# Fitting a minibinder to a strand edge and a helix on phosphoglycolate phosphatase

An exposed strand edge and a neighbouring helix pose different chemical problems. The strand offers backbone groups that need precisely aligned hydrogen-bond partners, while the helix mixes greasy side chains with charged ones that are costly to bury. This site on Photobacterium phosphoglycolate phosphatase has both, with the N-terminal loop alongside.

All structures and binding effects here were predicted computationally, and none is an experimental finding.

Target sequence: MYTPIPYNMISGVIFDLDNTLVSSALDFDWLRQQLCCAADIDLLQYIADIPDATHRKQLEDKVIEHEIIDARQSSIMPGCHALLSYLRQQNIPTAVVTRNCIQAAKLKIEHHQLQFDRIVSREDFPPKPAPDALLDITQQWQLAPQNILYVGDYIYDLQAAFRANMPSCLVTNGDDLPFTDQASIVVQRLDSLTEILREQACMLQREHVRVVTNVQSGN

Starting 66-residue minibinder: MRFSPEEFERVDRRVKEELRRSPEYLEAEGPPAIIRLPVGGHALEMEMPDDAFRKFFELVRRIANE

Predicted structure:
Amino acid sequence: MYTPIPYNMISGVIFDLDNTLVSSALDFDWLRQQLCCAADIDLLQYIADIPDATHRKQLEDKVIEHEIIDARQSSIMPGCHALLSYLRQQNIPTAVVTRNCIQAAKLKIEHHQLQFDRIVSREDFPPKPAPDALLDITQQWQLAPQNILYVGDYIYDLQAAFRANMPSCLVTNGDDLPFTDQASIVVQRLDSLTEILREQACMLQREHVRVVTNVQSGN
Amino acid sequence: MRFSPEEFERVDRRVKEELRRSPEYLEAEGPPAIIRLPVGGHALEMEMPDDAFRKFFELVRRIANE
Repeated sequence: MYTPIPYNMISGVIFDLDNTLVSSALDFDWLRQQLCCAADIDLLQYIADIPDATHRKQLEDKVIEHEIIDARQSSIMPGCHALLSYLRQQNIPTAVVTRNCIQAAKLKIEHHQLQFDRIVSREDFPPKPAPDALLDITQQWQLAPQNILYVGDYIYDLQAAFRANMPSCLVTNGDDLPFTDQASIVVQRLDSLTEILREQACMLQREHVRVVTNVQSGN
Repeated sequence: MRFSPEEFERVDRRVKEELRRSPEYLEAEGPPAIIRLPVGGHALEMEMPDDAFRKFFELVRRIANE
């Protein structure tokens, strides 16, 4: 299930960070093994459920350490700068919602010279697929959710967007994913999203010019 | 406004037929994307080159409002 993309302009864009805007090579299967977490268990939830506070903190710090190492080695995803530059040129607000800790998220953003109007990390709200962060950003921007596009690479992104009444763009990175039917737009790379948004804006500008021309002619 | 399933099927078919015959689609060179637009309480979806989106959007708006 998904929210269809609107006929009118997208007025805000929210991004996932890892494997959407910047690469991530963090091996969560290896981390689960190192931290004695079963392969089918969400690692962050496993750690949160540890009753001993000292042991829990120790494992939290180890995950953070690996997230920071991953951030330093991260690369920009194709088309990321062009898309963000286009959105800034159009005065469209942007935000990040990530399951990264705040330290790693900021490092990735600063390392790649990215800029966003807001950054939401895992410390701030219930994690995706919960819609809480998206709904808070919607209130901050005073926009209709249907006019905000959520861009991500995984099922959690699509589920969060749908629960927030937002259209979504799935970036496949060339993979054959089993959940493309849950996205409003499916692209292989961010370059295609930039083109789609540019095409929509160009069409709407043509309609505006026609209206202004008719008024000025005085018929 | 909501379309019956039959009204939606007619709009869906007509949009896709007109797009596939258009110069914008036939000459498009962009990578494929899947796009889903709202039409009368349904979702009209099509895979197309990303540089054909403007024509697709125009056709949906025109045909859905006839």

The binder met the site mainly through its first strand and third helix. Each variant was built on the current lead, meaning the best design up to that point, and mutations were kept only where noted.

## 1. D50P and F57L

The binder carrying D50P and F57L was predicted to far outperform the starting design. In helix 3, Pro50 gave up aspartate's hydrogen bond to target Ser192 but still rested against Ser192 and Glu195. Leu57 kept phenylalanine's contact with target Met203 and lost the one with Tyr7. Elsewhere, binder Pro31 reached target Gln188, binder Phe53 reached target Ile5, and binder Arg54 gained a backbone hydrogen bond to target Glu199.

Removing a negative charge beside Glu195 may have helped, but neither mutation was tested alone. Both were carried forward.

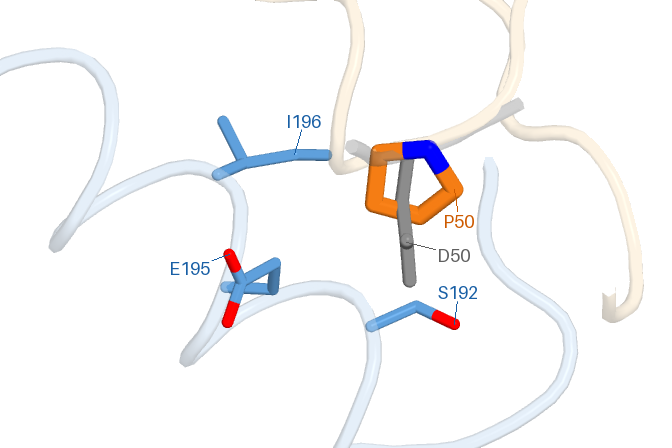
D50P beside target Ser192, Glu195 and Ile196, with the old side chain gray, the new one orange and target residues blue. The close-ups each come from a single predicted structure, whose polar contacts are dashed; the description keeps to bonds found in a majority of the models.

## 2. R36I

Introduced into the current lead, R36I greatly loosened predicted binding. Arg36, on strand 1, had lain against target Tyr2, Asp181 and Ser184 while hydrogen-bonding to the backbone of Thr180 and Ala183. Isoleucine preserved the main-chain pairing with target Ile5 and Ser184 and touched Pro4, but lost Thr180, Asp181 and Ala183. Its short hydrocarbon side chain cannot donate hydrogen bonds, which probably explains the drop.

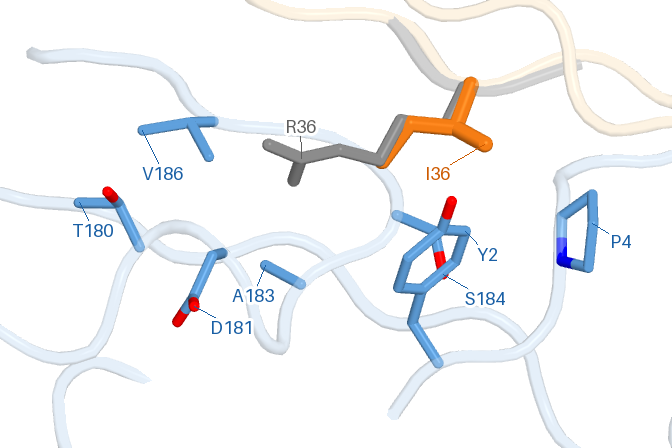
R36I among target Tyr2, Pro4, Thr180, Asp181 and Ala183.

## 3. R54D

The R54D variant seemed, in the prediction, to bind about as strongly as the current lead. On helix 3, arginine had sat near the like-charged target Arg206. Aspartate formed a salt bridge there, but brought its own charge close to target Glu199 and lost contact with Cys202. These effects may have cancelled.

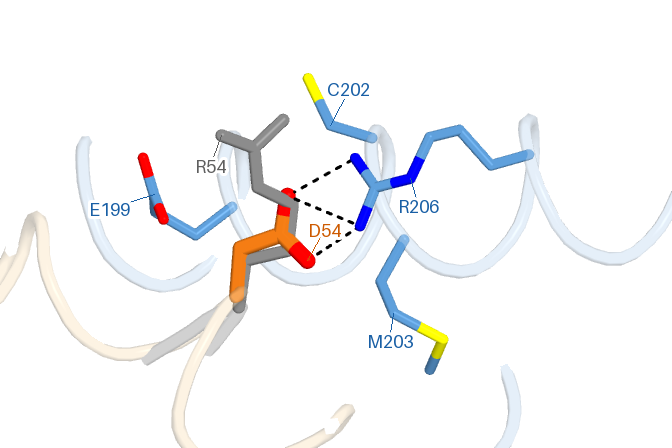
R54D near target Glu199, Cys202, Met203 and Arg206.

## 4. R36T and P38I

Modelling suggested that R36T with P38I bound far more weakly than the current lead. Before the change, binder Arg36 had bonded to the target backbone, and binder Pro38 had contacted target Pro4 and Tyr7. The variant could not be placed reliably, so its contacts are unknown. Losing arginine plausibly contributed, though the effects cannot be separated.

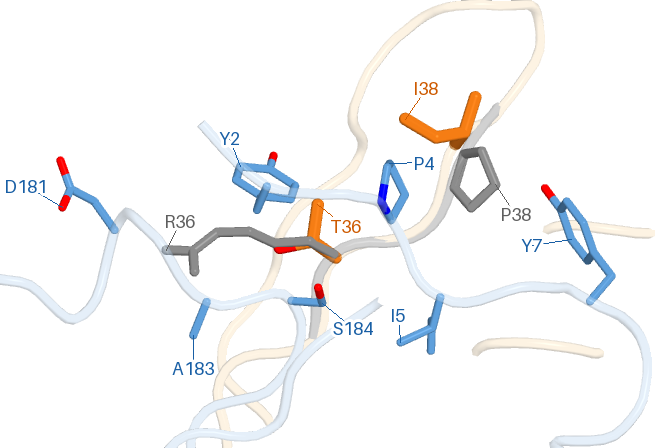
R36T and P38I laid onto the earlier design's pose, near target Tyr2, Pro4, Tyr7 and Asp181.

## 5. R36Q

With R36Q, the binder was predicted to underperform the current lead. Glutamine kept the hydrogen bond to the backbone of target Ala183 and added one to Tyr2, but no longer reached Thr180 or Asp181. The penalty was smaller than with isoleucine, consistent with a polar side chain doing part of arginine's job.

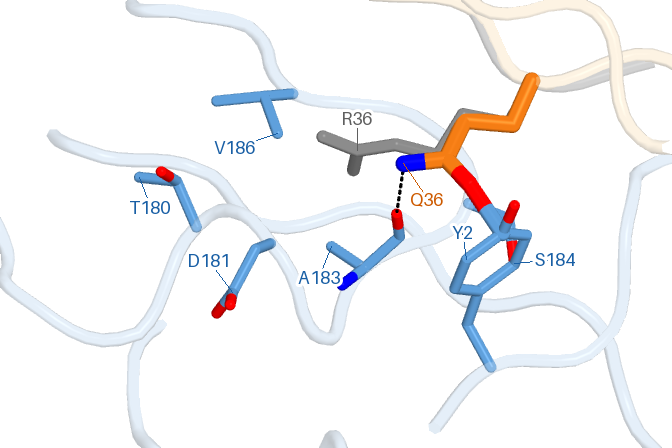
R36Q with target Tyr2, Thr180, Asp181 and Ala183.

## 6. F53L

Placed in the current lead, F53L weakened computed binding. From helix 3, the phenyl ring had spanned target Ile5, Ile196, Glu199 and Gln200, linking the N-terminal loop and the helix. Leucine reached only Ile196 and Glu199. Binder Pro50 picked up target Ile196, but binder Arg54 lost its backbone hydrogen bond to Glu199. A short, branched side chain probably filled this space less well.

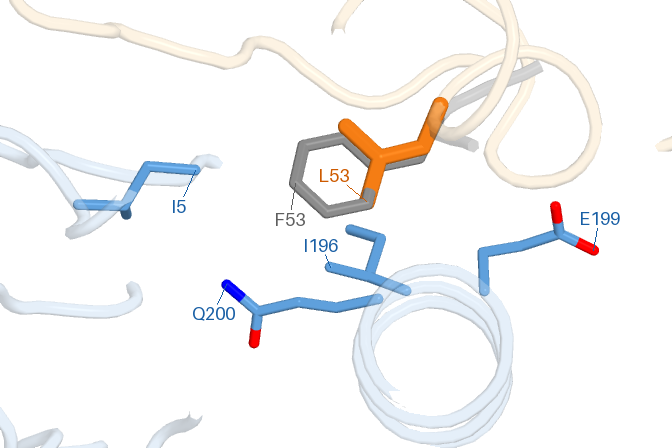
F53L among target Ile5, Ile196, Glu199 and Gln200.

## 7. P50I and D51P

The variant with P50I and D51P appeared in the model to bind less strongly than the current lead. Ile50 added target Ile196 to proline's contacts, while Pro51 lost aspartate's contact with target Glu195. The backbone bond from binder Arg54 disappeared again. Moving proline one place along may have disturbed helix 3, although either mutation could be responsible.

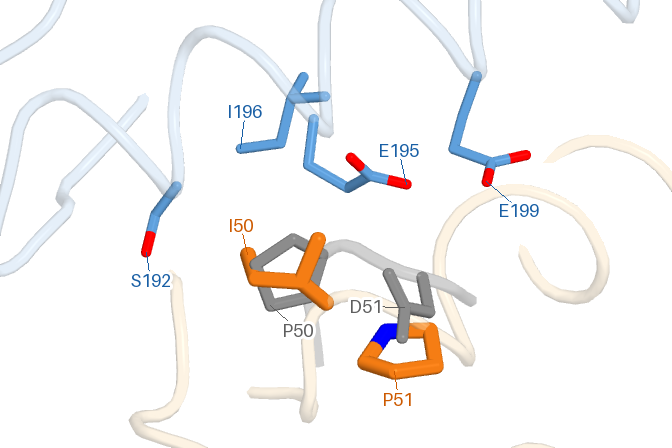
P50I and D51P beside target Ser192, Glu195, Ile196 and Glu199.

## 8. R54W

The modelled complex indicated that R54W loosened binding relative to the current lead. Tryptophan still touched target Glu199, but lost the backbone hydrogen bond to it and the contacts with Cys202 and Met203. Binder Asp51 also ended up near the like-charged Glu199. The rigid indole may have been too bulky to lie along the target helix.

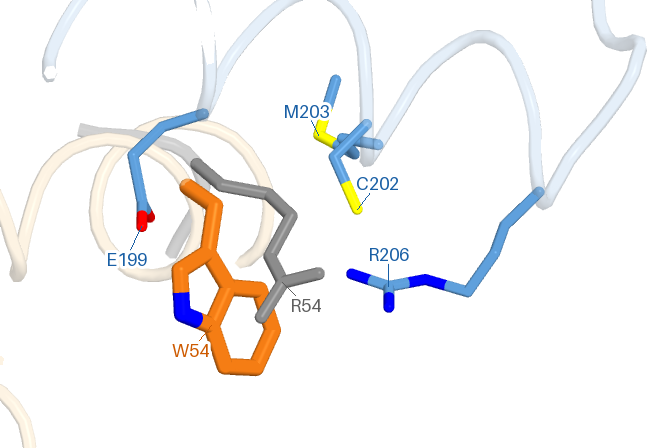
R54W near target Glu199, Cys202, Met203 and Arg206.

## 9. R54H

The binder bearing R54H matched the current lead in predicted binding. Histidine also lost target Cys202 and Met203, but it kept the backbone bond to Glu199, added a further hydrogen bond to that residue and avoided the repulsion from Arg206. Better polar contacts plausibly offset the lost packing.

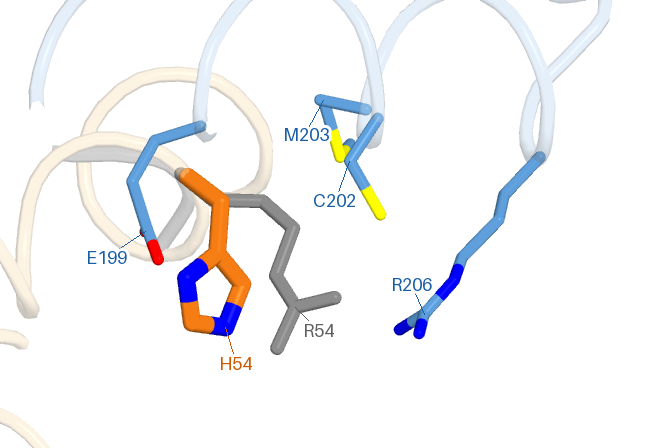
R54H alongside target Glu199, Cys202, Met203 and Arg206.

## 10. L57W

Built into the current lead, L57W reduced predicted affinity. Leucine had touched target Met203, and tryptophan added Tyr7 and Leu204. However, binder Phe53 lost target Ile5, and binder Arg54 lost its backbone bond to target Glu199. The large ring may have gained its local contacts by unseating the rest of helix 3.

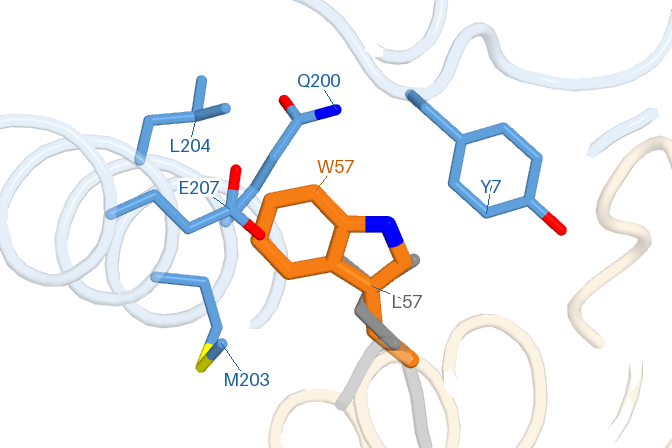
L57W with target Tyr7, Met203 and Leu204.

## 11. A43V

The A43V variant was computed to bind more strongly than the current lead. On strand 2, alanine had only grazed target Tyr2, whereas valine sat against it. The extra methyl groups likely filled a gap, and β-branched residues generally suit strands. A43V was carried forward.

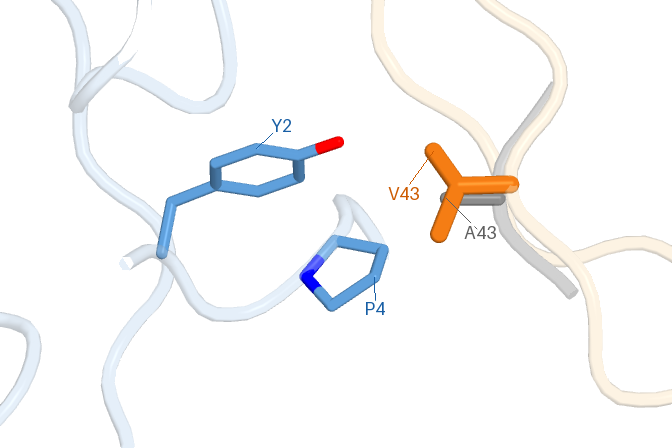
A43V beside target Tyr2 and Pro4.

## 12. I35W and F53L

Modelling pointed to much weaker binding for I35W with F53L than for the current lead. Binder Ile35 had nestled among target Ile5, Ile185 and Ile196, a hydrophobic patch partly shared with binder Phe53. No trustworthy arrangement emerged for the variant. F53L alone had cost less in an earlier lead, so crowding by tryptophan may have added to the damage.

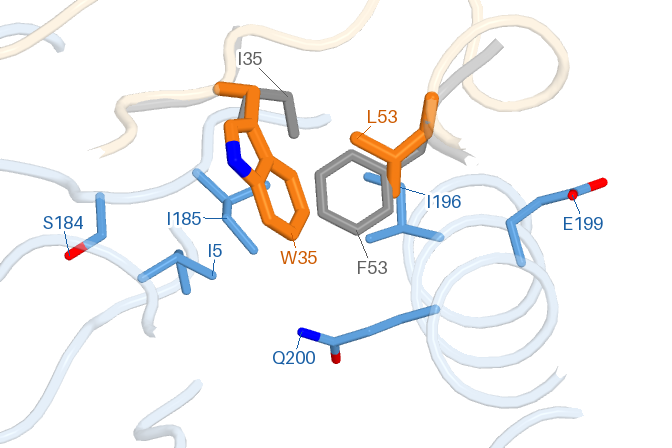
I35W and F53L with target Ile5, Ile185, Ile196 and Glu199.

## 13. A33I and R36H

Carrying A33I and R36H, the binder was predicted to fall far short of the current lead. On strand 1, Ile33 made firmer contact with target Val187 and Ile196 than alanine had. His36 kept hydrogen bonds to target Ala183 and Ser184 but lost Tyr2, Ile5, Thr180 and Asp181. The whole binder shifted, and helix 3 shed contacts too. Given the earlier substitutions, losing Arg36 was the likelier cause.

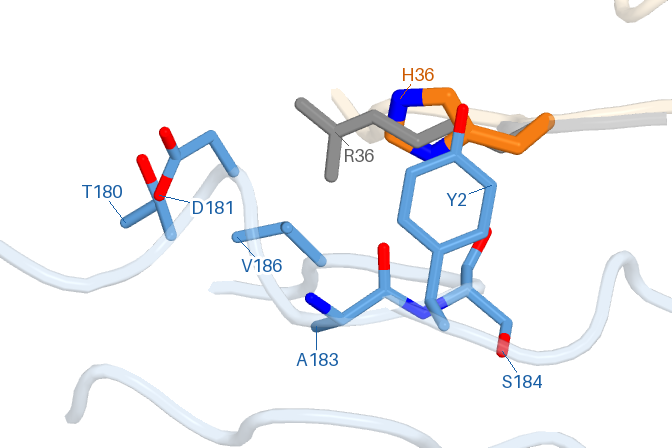
R36H among target Tyr2, Thr180, Asp181, Ala183 and Ser184.

## 14. I34L and F53M

Added to the current lead, I34L and F53M roughly preserved predicted binding. Leu34 retained isoleucine's backbone pairing and side-chain contact with target Val186. Met53 lost target Ile5 and Gln200, just as Leu53 had, so those losses alone do not explain variant 6. Methionine's flexibility, a new salt bridge from binder Arg54 to target Glu199, or Leu34 might have compensated.

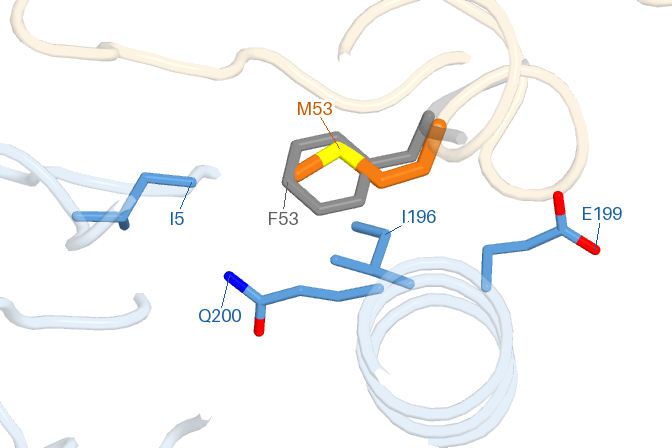
F53M among target Ile5, Ile196, Glu199 and Gln200.

## 15. P38A

The P38A variant appeared, by prediction, to bind more tightly than the current lead. Alanine stayed against target Pro4 and exchanged a backbone hydrogen bond to Tyr7 for main-chain pairing with Ile5. Proline lacks an amide hydrogen, so restoring one probably let strand 1 pair further along the target's N-terminal segment.

Binder Val43 also reached target Pro4 and binder Arg54 formed a salt bridge with target Glu199, while binder Leu37 lost target Tyr7. P38A was carried forward.

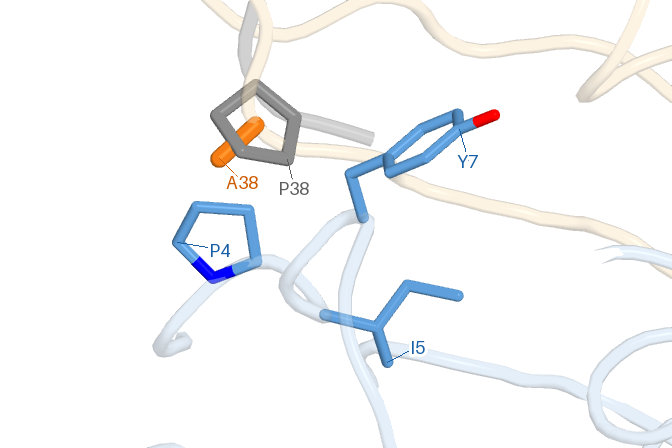
P38A beside target Pro4, Ile5 and Tyr7.

## 16. R61A

The modelled complex suggested that R61A left binding about level with the current lead. On helix 3, arginine had touched target Tyr7 and formed a salt bridge with Glu207, but it also sat near Arg210. Alanine contacted target Val211 instead, and binder Leu37 regained Tyr7. Less repulsion and new packing may have balanced the lost salt bridge.

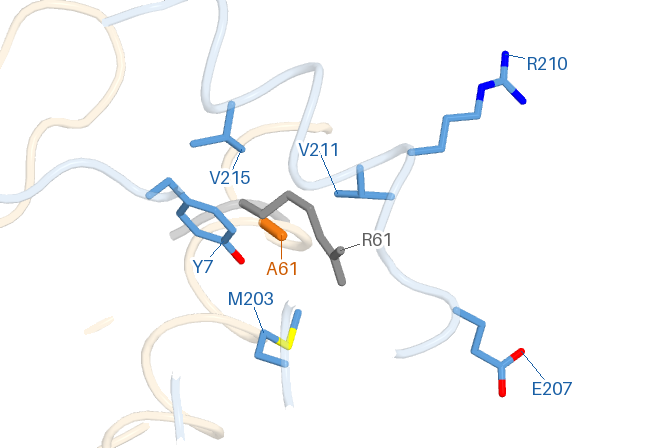
R61A near target Tyr7, Glu207, Arg210 and Val211.

## 17. D51Y

The binder with D51Y was expected to bind about as well as the current lead. Aspartate had lain against target Glu195 despite their like charges. Tyrosine removed that repulsion but only brushed Glu195 and Glu199, and binder Arg54 lost its backbone bond. That bond had also vanished in several weaker variants, but losing it apparently did not always carry a net cost.

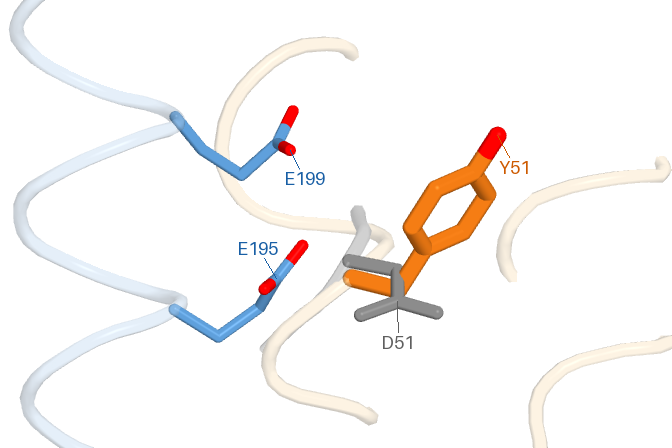
D51Y beside target Glu195 and Glu199.

## The best design and what the target wants

The best design was variant 15, which combined P38A, A43V, D50P and F57L and was predicted to bind far more strongly than the start.

Final sequence: MRFSPEEFERVDRRVKEELRRSPEYLEAEGPPAIIRLAVGGHVLEMEMPPDAFRKFLELVRRIANE

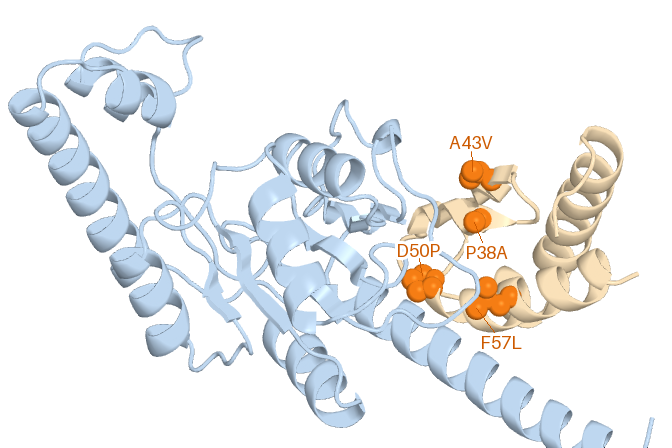
The final complex, with the target pale blue, the binder pale orange and side chains that differ from the start as orange spheres.

Along the binder's strands, the predictions favor backbone pairing with target Ile5, Ser184 and Val186, supported by alanine rather than proline at position 38. They particularly favor arginine at 36, long and polar enough to reach the backbone of target Thr180 and Ala183. Every variant lacking it fared worse. Aliphatic side chains suit 34 and 35, and valine at 43 covers target Tyr2.

On helix 3, they favor Pro50 together with Leu57, and phenylalanine at 53 between target Ile5 and Ile196, with methionine tolerated alongside Leu34. Charge at binder positions 51, 54 and 61 appears negotiable. The predictions argue against leucine at 53, the Ile50 and Pro51 pair, and tryptophan at 54, 57 and probably 35, where added bulk seems to disturb the surrounding fit.